# Designing a minibinder against a cytochrome c domain-containing protein

The target was a cytochrome c domain-containing protein from an Acidobacteriota bacterium, possibly just one domain of the full protein.

Target sequence: MIWRAGVIALLAASAGIMAAPAELQSQPAAAAQKSREIYQSVYNGWKWWHVYCFRCHGTNAVGTTLAPDLTDPNGKLPLKEFLRIVQNGSDDGTMQSWAKLLDEKQITQLYTYVRARADKVLPPGRPDEVGPNGGPWIPPKGWPRQP

Starting binder, 74 residues: QSLDEEKRERARFFQQFVRDVLRNFDFSRAGRRQLDAIADRYRALLASGGSLDDLEAVEIRFHAVFQRLVKQQQ

Here is the predicted structure of the unmutated complex.
Amino acid sequence: MIWRAGVIALLAASAGIMAAPAELQSQPAAAAQKSREIYQSVYNGWKWWHVYCFRCHGTNAVGTTLAPDLTDPNGKLPLKEFLRIVQNGSDDGTMQSWAKLLDEKQITQLYTYVRARADKVLPPGRPDEVGPNGGPWIPPKGWPRQP
Amino acid sequence: QSLDEEKRERARFFQQFVRDVLRNFDFSRAGRRQLDAIADRYRALLASGGSLDDLEAVEIRFHAVFQRLVKQQQ
């Protein structure tokens, strides 16, 4: 029922029509926008990762002798705890506060990247090259799930 | 990516880190001179075709000095 223009807004829900009509057409556009926003968050997170984090935590977030592997599924943190640690530094003092270099949006993007790695939905490598045919990664449907 | 492209991309990321640190922290005069000297050495190594291992060693030193200076301010 989304095929036509019509102000079938009145139409909502009437019969059959429904299904879900206008919402059916708008659902693909909303899903595509959400997918693009998730991709962009992961891409920006990957970028900030390689500016600020990778020297200690490694390419692809797998850790080094200097800082832990953040892709361990048993070590996943909720966003709130991730924000607190990055903003204030680690509780044991081995990682300094990043609050002067990273704002909350950037830290949320870093979180989304780390989570994509830890959930194993993002392969190693650049997000713009690890998708179909060497193109941009496509976030899985329903990802991310809230912890 | 070729090795030269990987080296240049890594250098661009590190140089962004250096700029952000120097813009956003008000270190002591001595601390700032130390970071500036390391950054200058990195640029010189990059310009002279320095190896990835030598560039990495300078990146590590910059991070170590940065971490020490930040902890001194906390």

The site combined a helical stretch of the target, including H50, V51, Y52, F54 and R55, with loop residues, among them L66, G93 to Q96, W98, K100, L101 and R126. The binder faced it with helix 1, the following loop and helix 3.

All structures and outcomes here are computational, with a model's prediction deciding each comparison in place of an assay. Each trial was made on the best design so far, the parent.

## The target's loop from G93 to L101

Trial 1 changed F to N at position 66, in helix 3, and predicted affinity fell sharply. The phenylalanine had rested against the target's Q96 and W98. Asparagine hydrogen-bonded to Q96 but gave up that packing, and the binder's Q67 lost its own bond to Q96. A small amide was probably a poor substitute for a ring beside tryptophan.

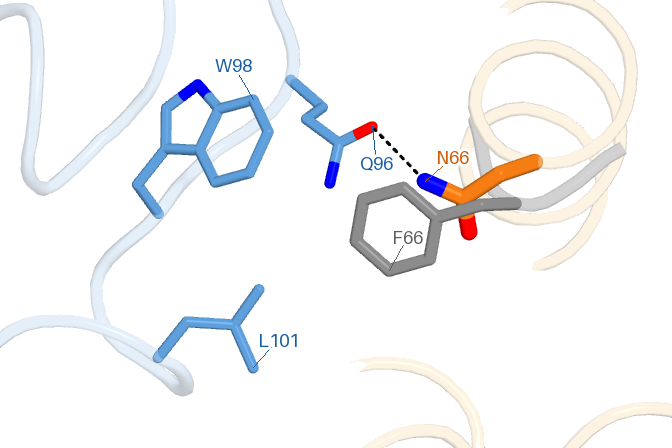
F to N at position 66 near the target's Q96, W98 and L101, with the old side chain gray, the new one orange and target residues blue. Only one of the repeated predictions is pictured each time, with dashes for its possible hydrogen bonds; some don't hold up in repeat predictions, and the text doesn't count them.

Trial 2 combined F to L at position 25, E to D at position 59 and F to L at position 66, and was predicted to bind much more weakly. In the binder's loop, L25 still lay against the target's K100 and L101, while D59 in helix 3 kept the salt bridge to R55. L66, however, made no stable contact. That echoed trial 1, though the blame could not be assigned to one edit.

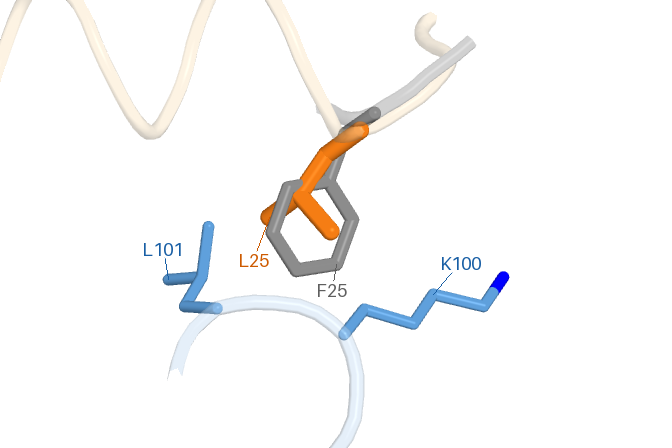
F to L at position 25, beside the target's K100 and L101.

With N to D at position 24, in helix 1, trial 3 brought a large fall in predicted affinity. The asparagine had packed on the target's L101. The variant could not be placed reliably, so its contacts offered no explanation, although a charge beside leucine might be costly to desolvate.

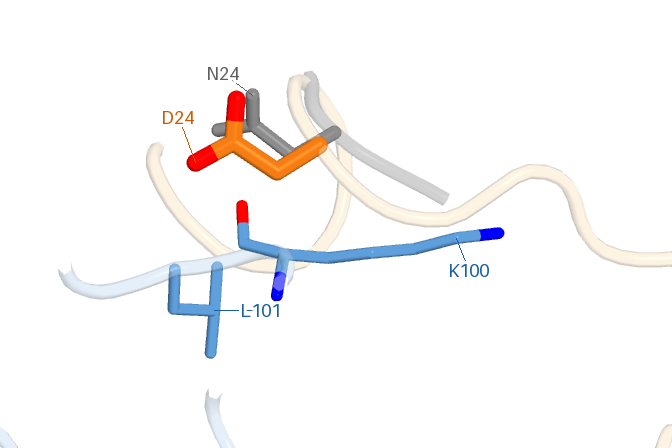
N to D at position 24, overlaid on the parent's pose, with the target's K100 and L101.

Trial 4, Q to H at position 67 in helix 3, was predicted to bind more tightly. Histidine kept glutamine's hydrogen bond to the target's Q96 and added packing along T94, M95 and Q96. Elsewhere, the binder's I60 reached the target's L66, while K71 lost a bond to the G93 backbone. A flat, polar ring seemed to suit this loop by covering it while still hydrogen-bonding. This design became the parent.

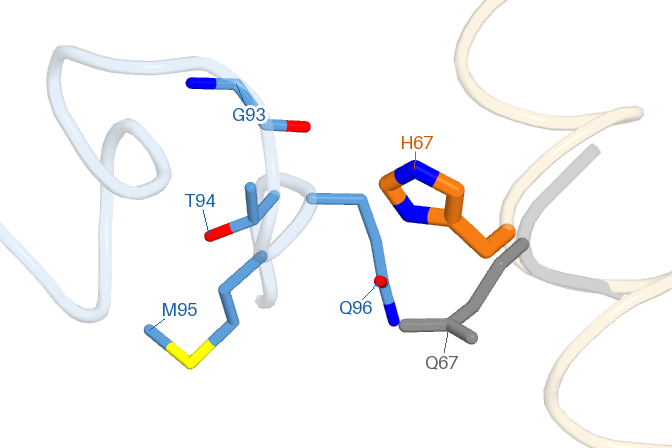
Q to H at position 67, with the target's G93, T94, M95 and Q96.

## Helix 1 against the target's helical face

Trial 5 made three edits, F to L at position 13, F to Y at position 17 and F to W at position 66, and predicted affinity dropped steeply. F13 had covered the target's W46, H50 and V51, whereas leucine reached only H50. Y17 traded V51 for R55, and W66 kept the same partners as phenylalanine. The binder's E56 also lost its salt bridge to R55, leaving several possible causes.

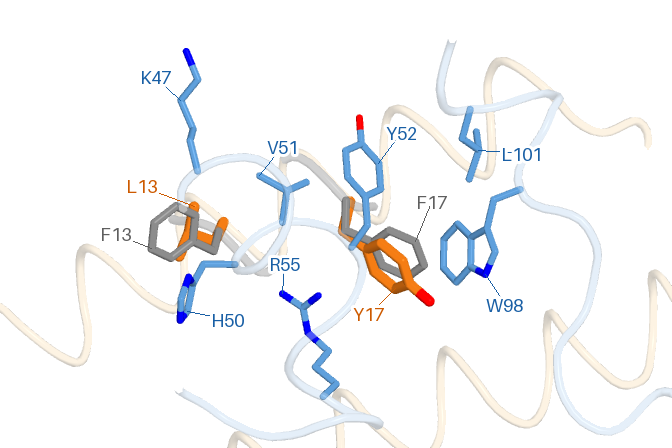
F to Y at position 17 and F to L at position 13, among target residues including H50, V51, Y52, R55 and W98.

In trial 6, F to W at position 13, D to G at position 20 and Q to V at position 74 gave a design predicted to bind more weakly. Tryptophan added the target's F54 to its contacts, but glycine gave up aspartate's hydrogen bond and packing with Y52. The binder's terminal residue had only grazed the target to begin with. The extra aromatic contact was evidently not enough in this combination.

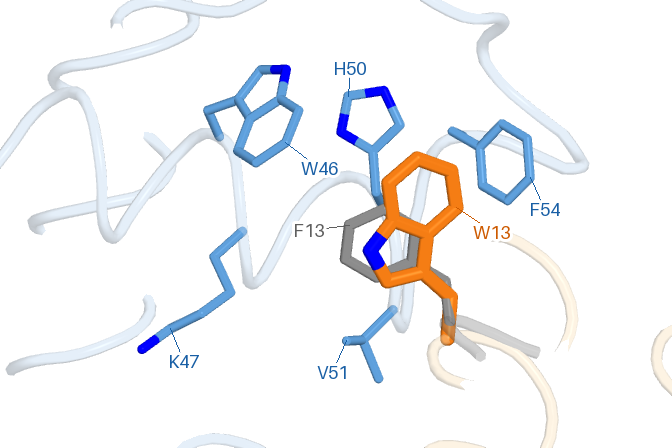
F to W at position 13, with the target's W46, K47, H50, V51 and F54.

Trial 7 changed only F to I at position 17, and predicted affinity fell a long way. Isoleucine still touched the target's V51 and Y52 but no longer reached W98. Either the shorter reach or the branching close to the helical backbone could have mattered.

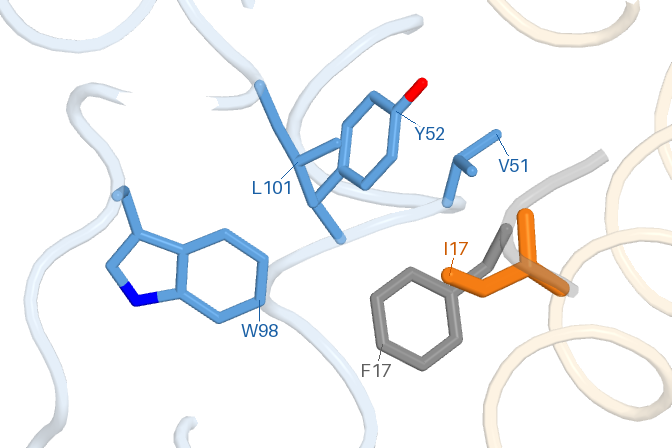
F to I at position 17, near the target's V51, Y52, W98 and L101.

Trial 8 brought together E to R at position 9, D to I at position 20 and F to V at position 25, and was predicted to bind far more weakly. The salt bridge from E9 in helix 1 to the target's R126 disappeared, as expected on reversing the charge. I20 packed on Y52 but could not hydrogen-bond to it. V25 retained K100 and L101, although its neighbor N24 lost contact with L101. Any of these might have contributed.

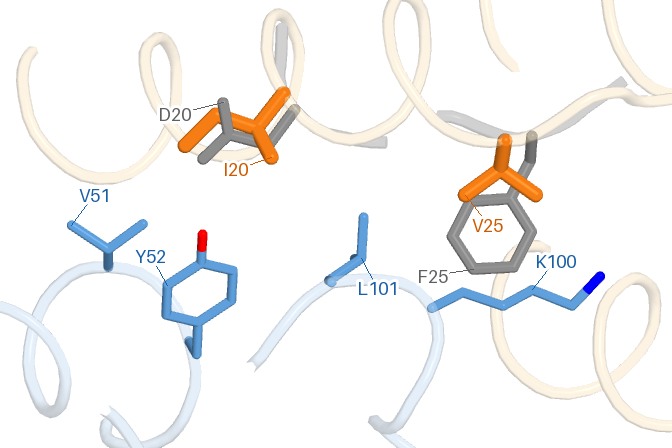
D to I at position 20 and F to V at position 25, with the target's V51, Y52, K100 and L101.

## The rim near G93 and the patch around F54 and R55

Trial 9, K to R at position 71 in helix 3, left predicted affinity essentially unchanged. Lysine had only brushed the target's G93 and Q96, and arginine brushed G93, so there was little to gain or lose. The parent was kept.

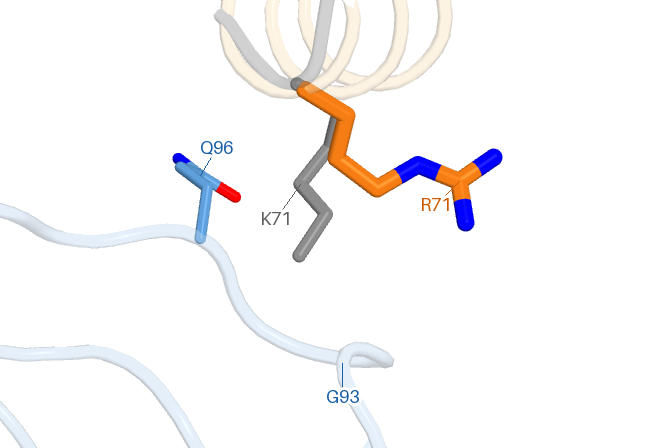
K to R at position 71, beside the target's G93 and Q96.

Trial 10 combined F to N at position 13, D to A at position 20 and E to L at position 56, and predicted affinity rose. N13 kept the target's H50 and V51 but left W46, and A20 packed on Y52 without a hydrogen bond. In helix 3, L56 exchanged a salt bridge with R55 for packing on both F54 and R55, while the binder's H63 gained a hydrogen bond to Q96 and contact with W98.

Leucine plausibly suited the phenyl ring and the aliphatic stem of the arginine, whose charge was still paired with E59. No edit was isolated, however, and all three went forward in the new parent.

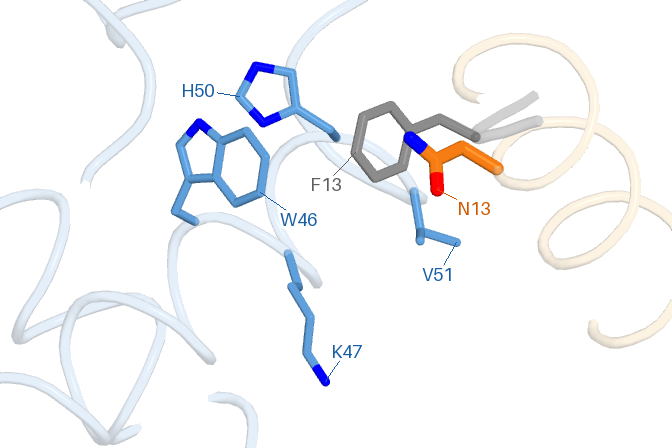
F to N at position 13, with the target's W46, K47, H50 and V51.

For trial 11, with E to R at position 9, R to K at position 10 and E to F at position 59, predicted affinity fell heavily. R9 now placed a positive charge beside the target's R126, and K10 lost arginine's contact with F54. F59 packed on F54 and R55 but could not pair with the latter's charge. Losing both salt bridges was a likely cause.

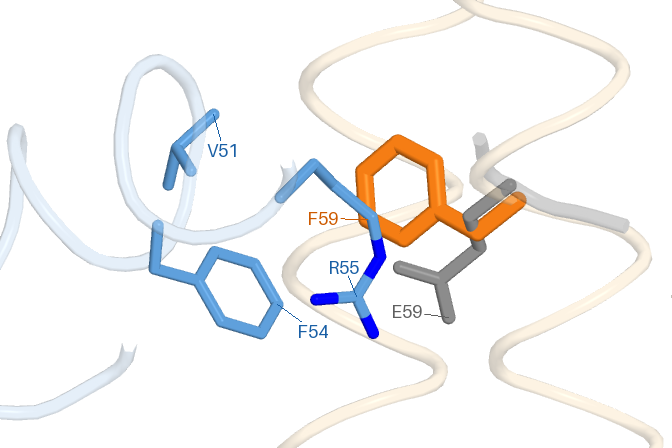
E to F at position 59, near the target's V51, F54 and R55.

Trial 12 changed F to L at position 17, and predicted affinity held about level. Leucine kept the target's Y52 and lost W98, which the binder's F66 picked up. Contact from position 17 to W98 therefore seemed dispensable in this parent. Leucine may fit the helix better than isoleucine did, though the two were tried on different parents. The edit was not retained.

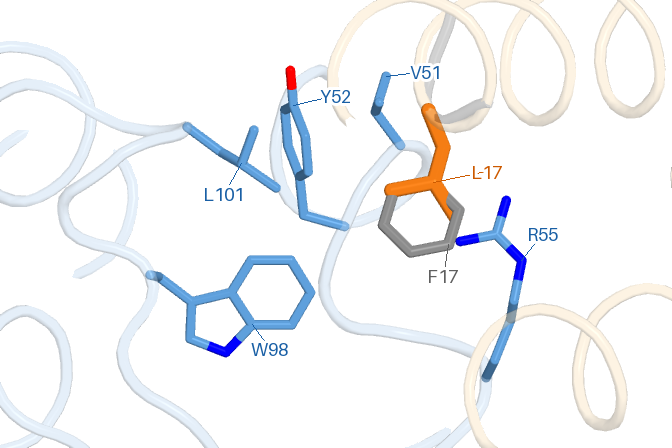
F to L at position 17, with the target's V51, Y52, R55, W98 and L101.

Trial 13, E to Q at position 59, was predicted to bind much more weakly. The salt bridge to the target's R55 vanished and the binder shifted, with Q59 instead bonding to the H50 backbone and touching F54. Since glutamine is nearly the same shape as glutamate, this suggested that the charge itself helped hold the pose.

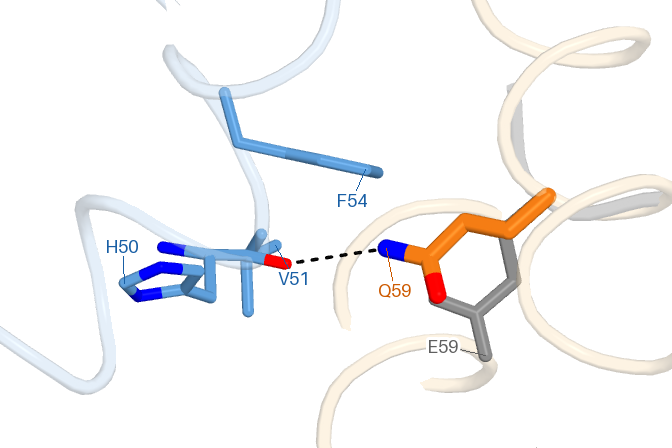
E to Q at position 59, with the parent overlaid on the new pose and the target's H50, V51 and F54.

In trial 14, F to I at position 17, L to E at position 56 and E to K at position 59 lowered predicted affinity greatly. The binder adopted a different pose, in which I17 only skimmed the target's V51 and neither E56 nor K59 made lasting contact. Restoring an acid at 56 did not rescue this combination, which included two positions already shown to be sensitive.

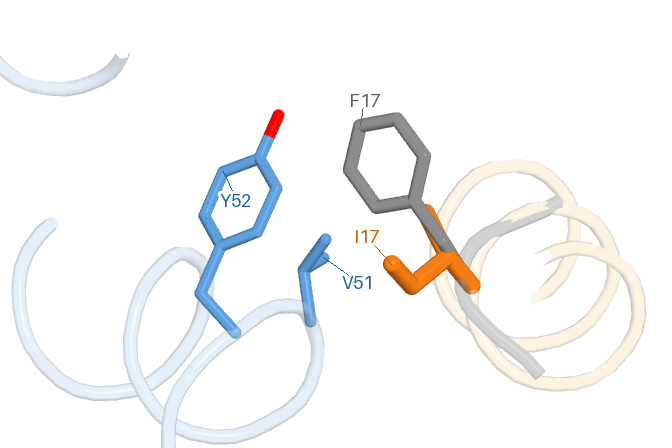
F to I at position 17, with the parent overlaid on the new pose and the target's V51 and Y52.

## Helix 1 beside H50, V51 and Y52

Trial 15, A to G at position 20, made no appreciable difference to predicted affinity. Contact with the target's Y52 went with the methyl group, and the binder's N24 slipped off L101. Neither contact appeared essential, and the parent kept its alanine.

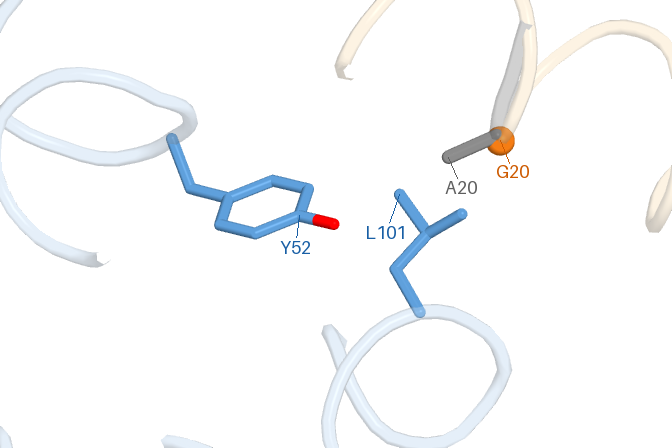
A to G at position 20, near the target's Y52 and L101.

With N to H at position 13, trial 16 was predicted to bind more weakly. Both side chains touched the target's H50 and V51. Farther away, the binder's H67 switched its hydrogen bond from the G93 backbone to Q96. The local contacts did not explain the decline.

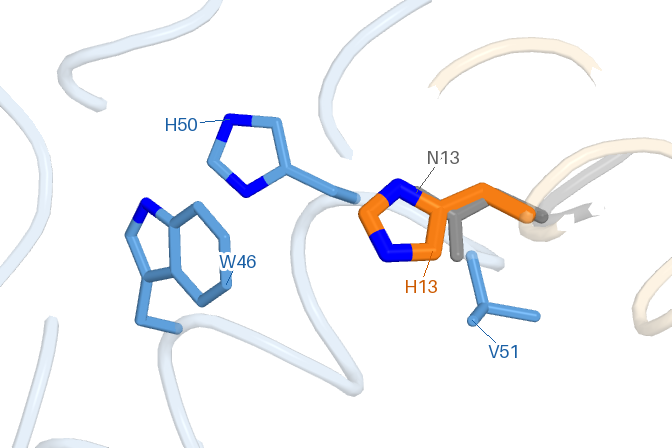
N to H at position 13, with the target's W46, H50 and V51.

Trial 17 combined N to G at position 13, Q to M at position 16 and F to M at position 17, and predicted affinity fell markedly. G13 lost the target's H50 and scarcely met V51, M16 stayed on V51, and M17 kept Y52 but not W98. Thinner packing, or a helix loosened by glycine, might have been responsible.

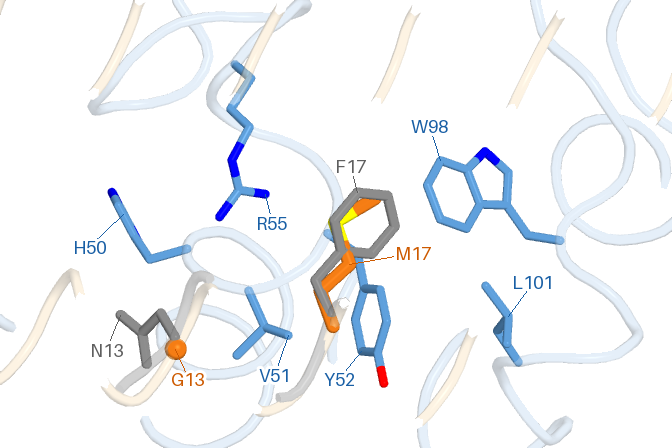
F to M at position 17 and N to G at position 13, among target residues including H50, V51, Y52 and W98.

Trial 18 changed Q to V at position 16, with predicted affinity about the same. Valine packed on the target's V51 as glutamine had. The binder's H67 made the same hydrogen-bond switch as in trial 16, so that switch alone was unlikely to explain the earlier decline. The parent stood.

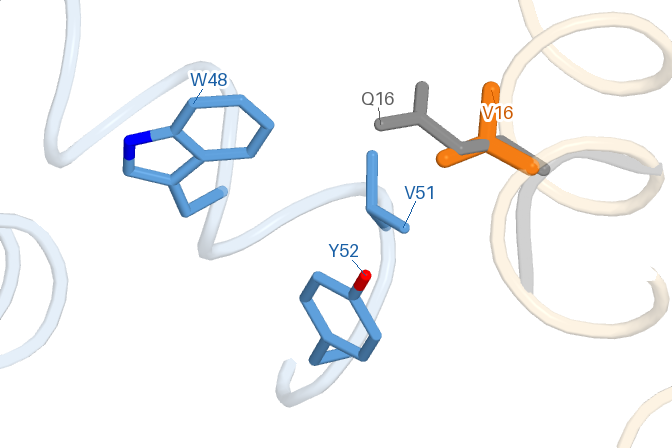
Q to V at position 16, with the target's W48, V51 and Y52.

## What this target wants from a binder

The best design came from trial 10 and carried H67, N13, A20 and L56. It had a confidently modelled interface and was predicted to bind far more tightly than the starting binder.

Final sequence: QSLDEEKRERARNFQQFVRAVLRNFDFSRAGRRQLDAIADRYRALLASGGSLDDLLAVEIRFHAVFHRLVKQQQ

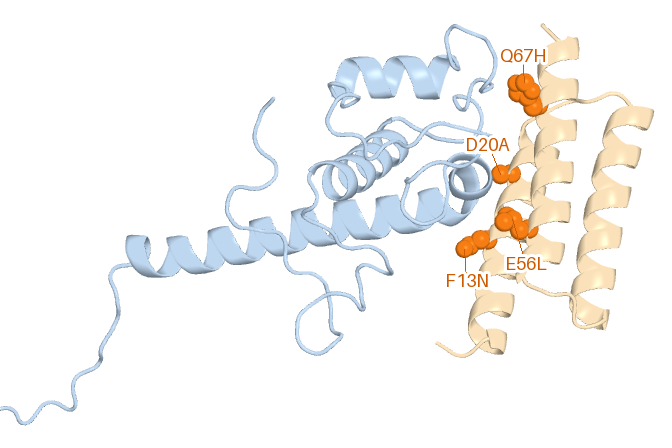
The final complex, with the target pale blue, the binder pale orange and side chains that differ from the start as orange spheres.

On binder helix 3, the predictions favored glutamate at 59 opposite the target's R55, phenylalanine at 66 near Q96, and histidine at 67 along the loop from G93 to Q96. Leucine at 56, against F54 and R55, was favored only as part of a group with N13 and A20.

On helix 1, they favored phenylalanine or leucine at 17 against the target's Y52, asparagine over histidine at 13, and neutral asparagine at 24. An acid at 9 facing R126 looked useful, but was never tested alone. Positions 16, 20 and 71 tolerated the single edits tried. The clearest things to avoid, by these predictions, were removing the charge at 59, adding a negative charge at 24, and placing isoleucine at 17 or asparagine at 66.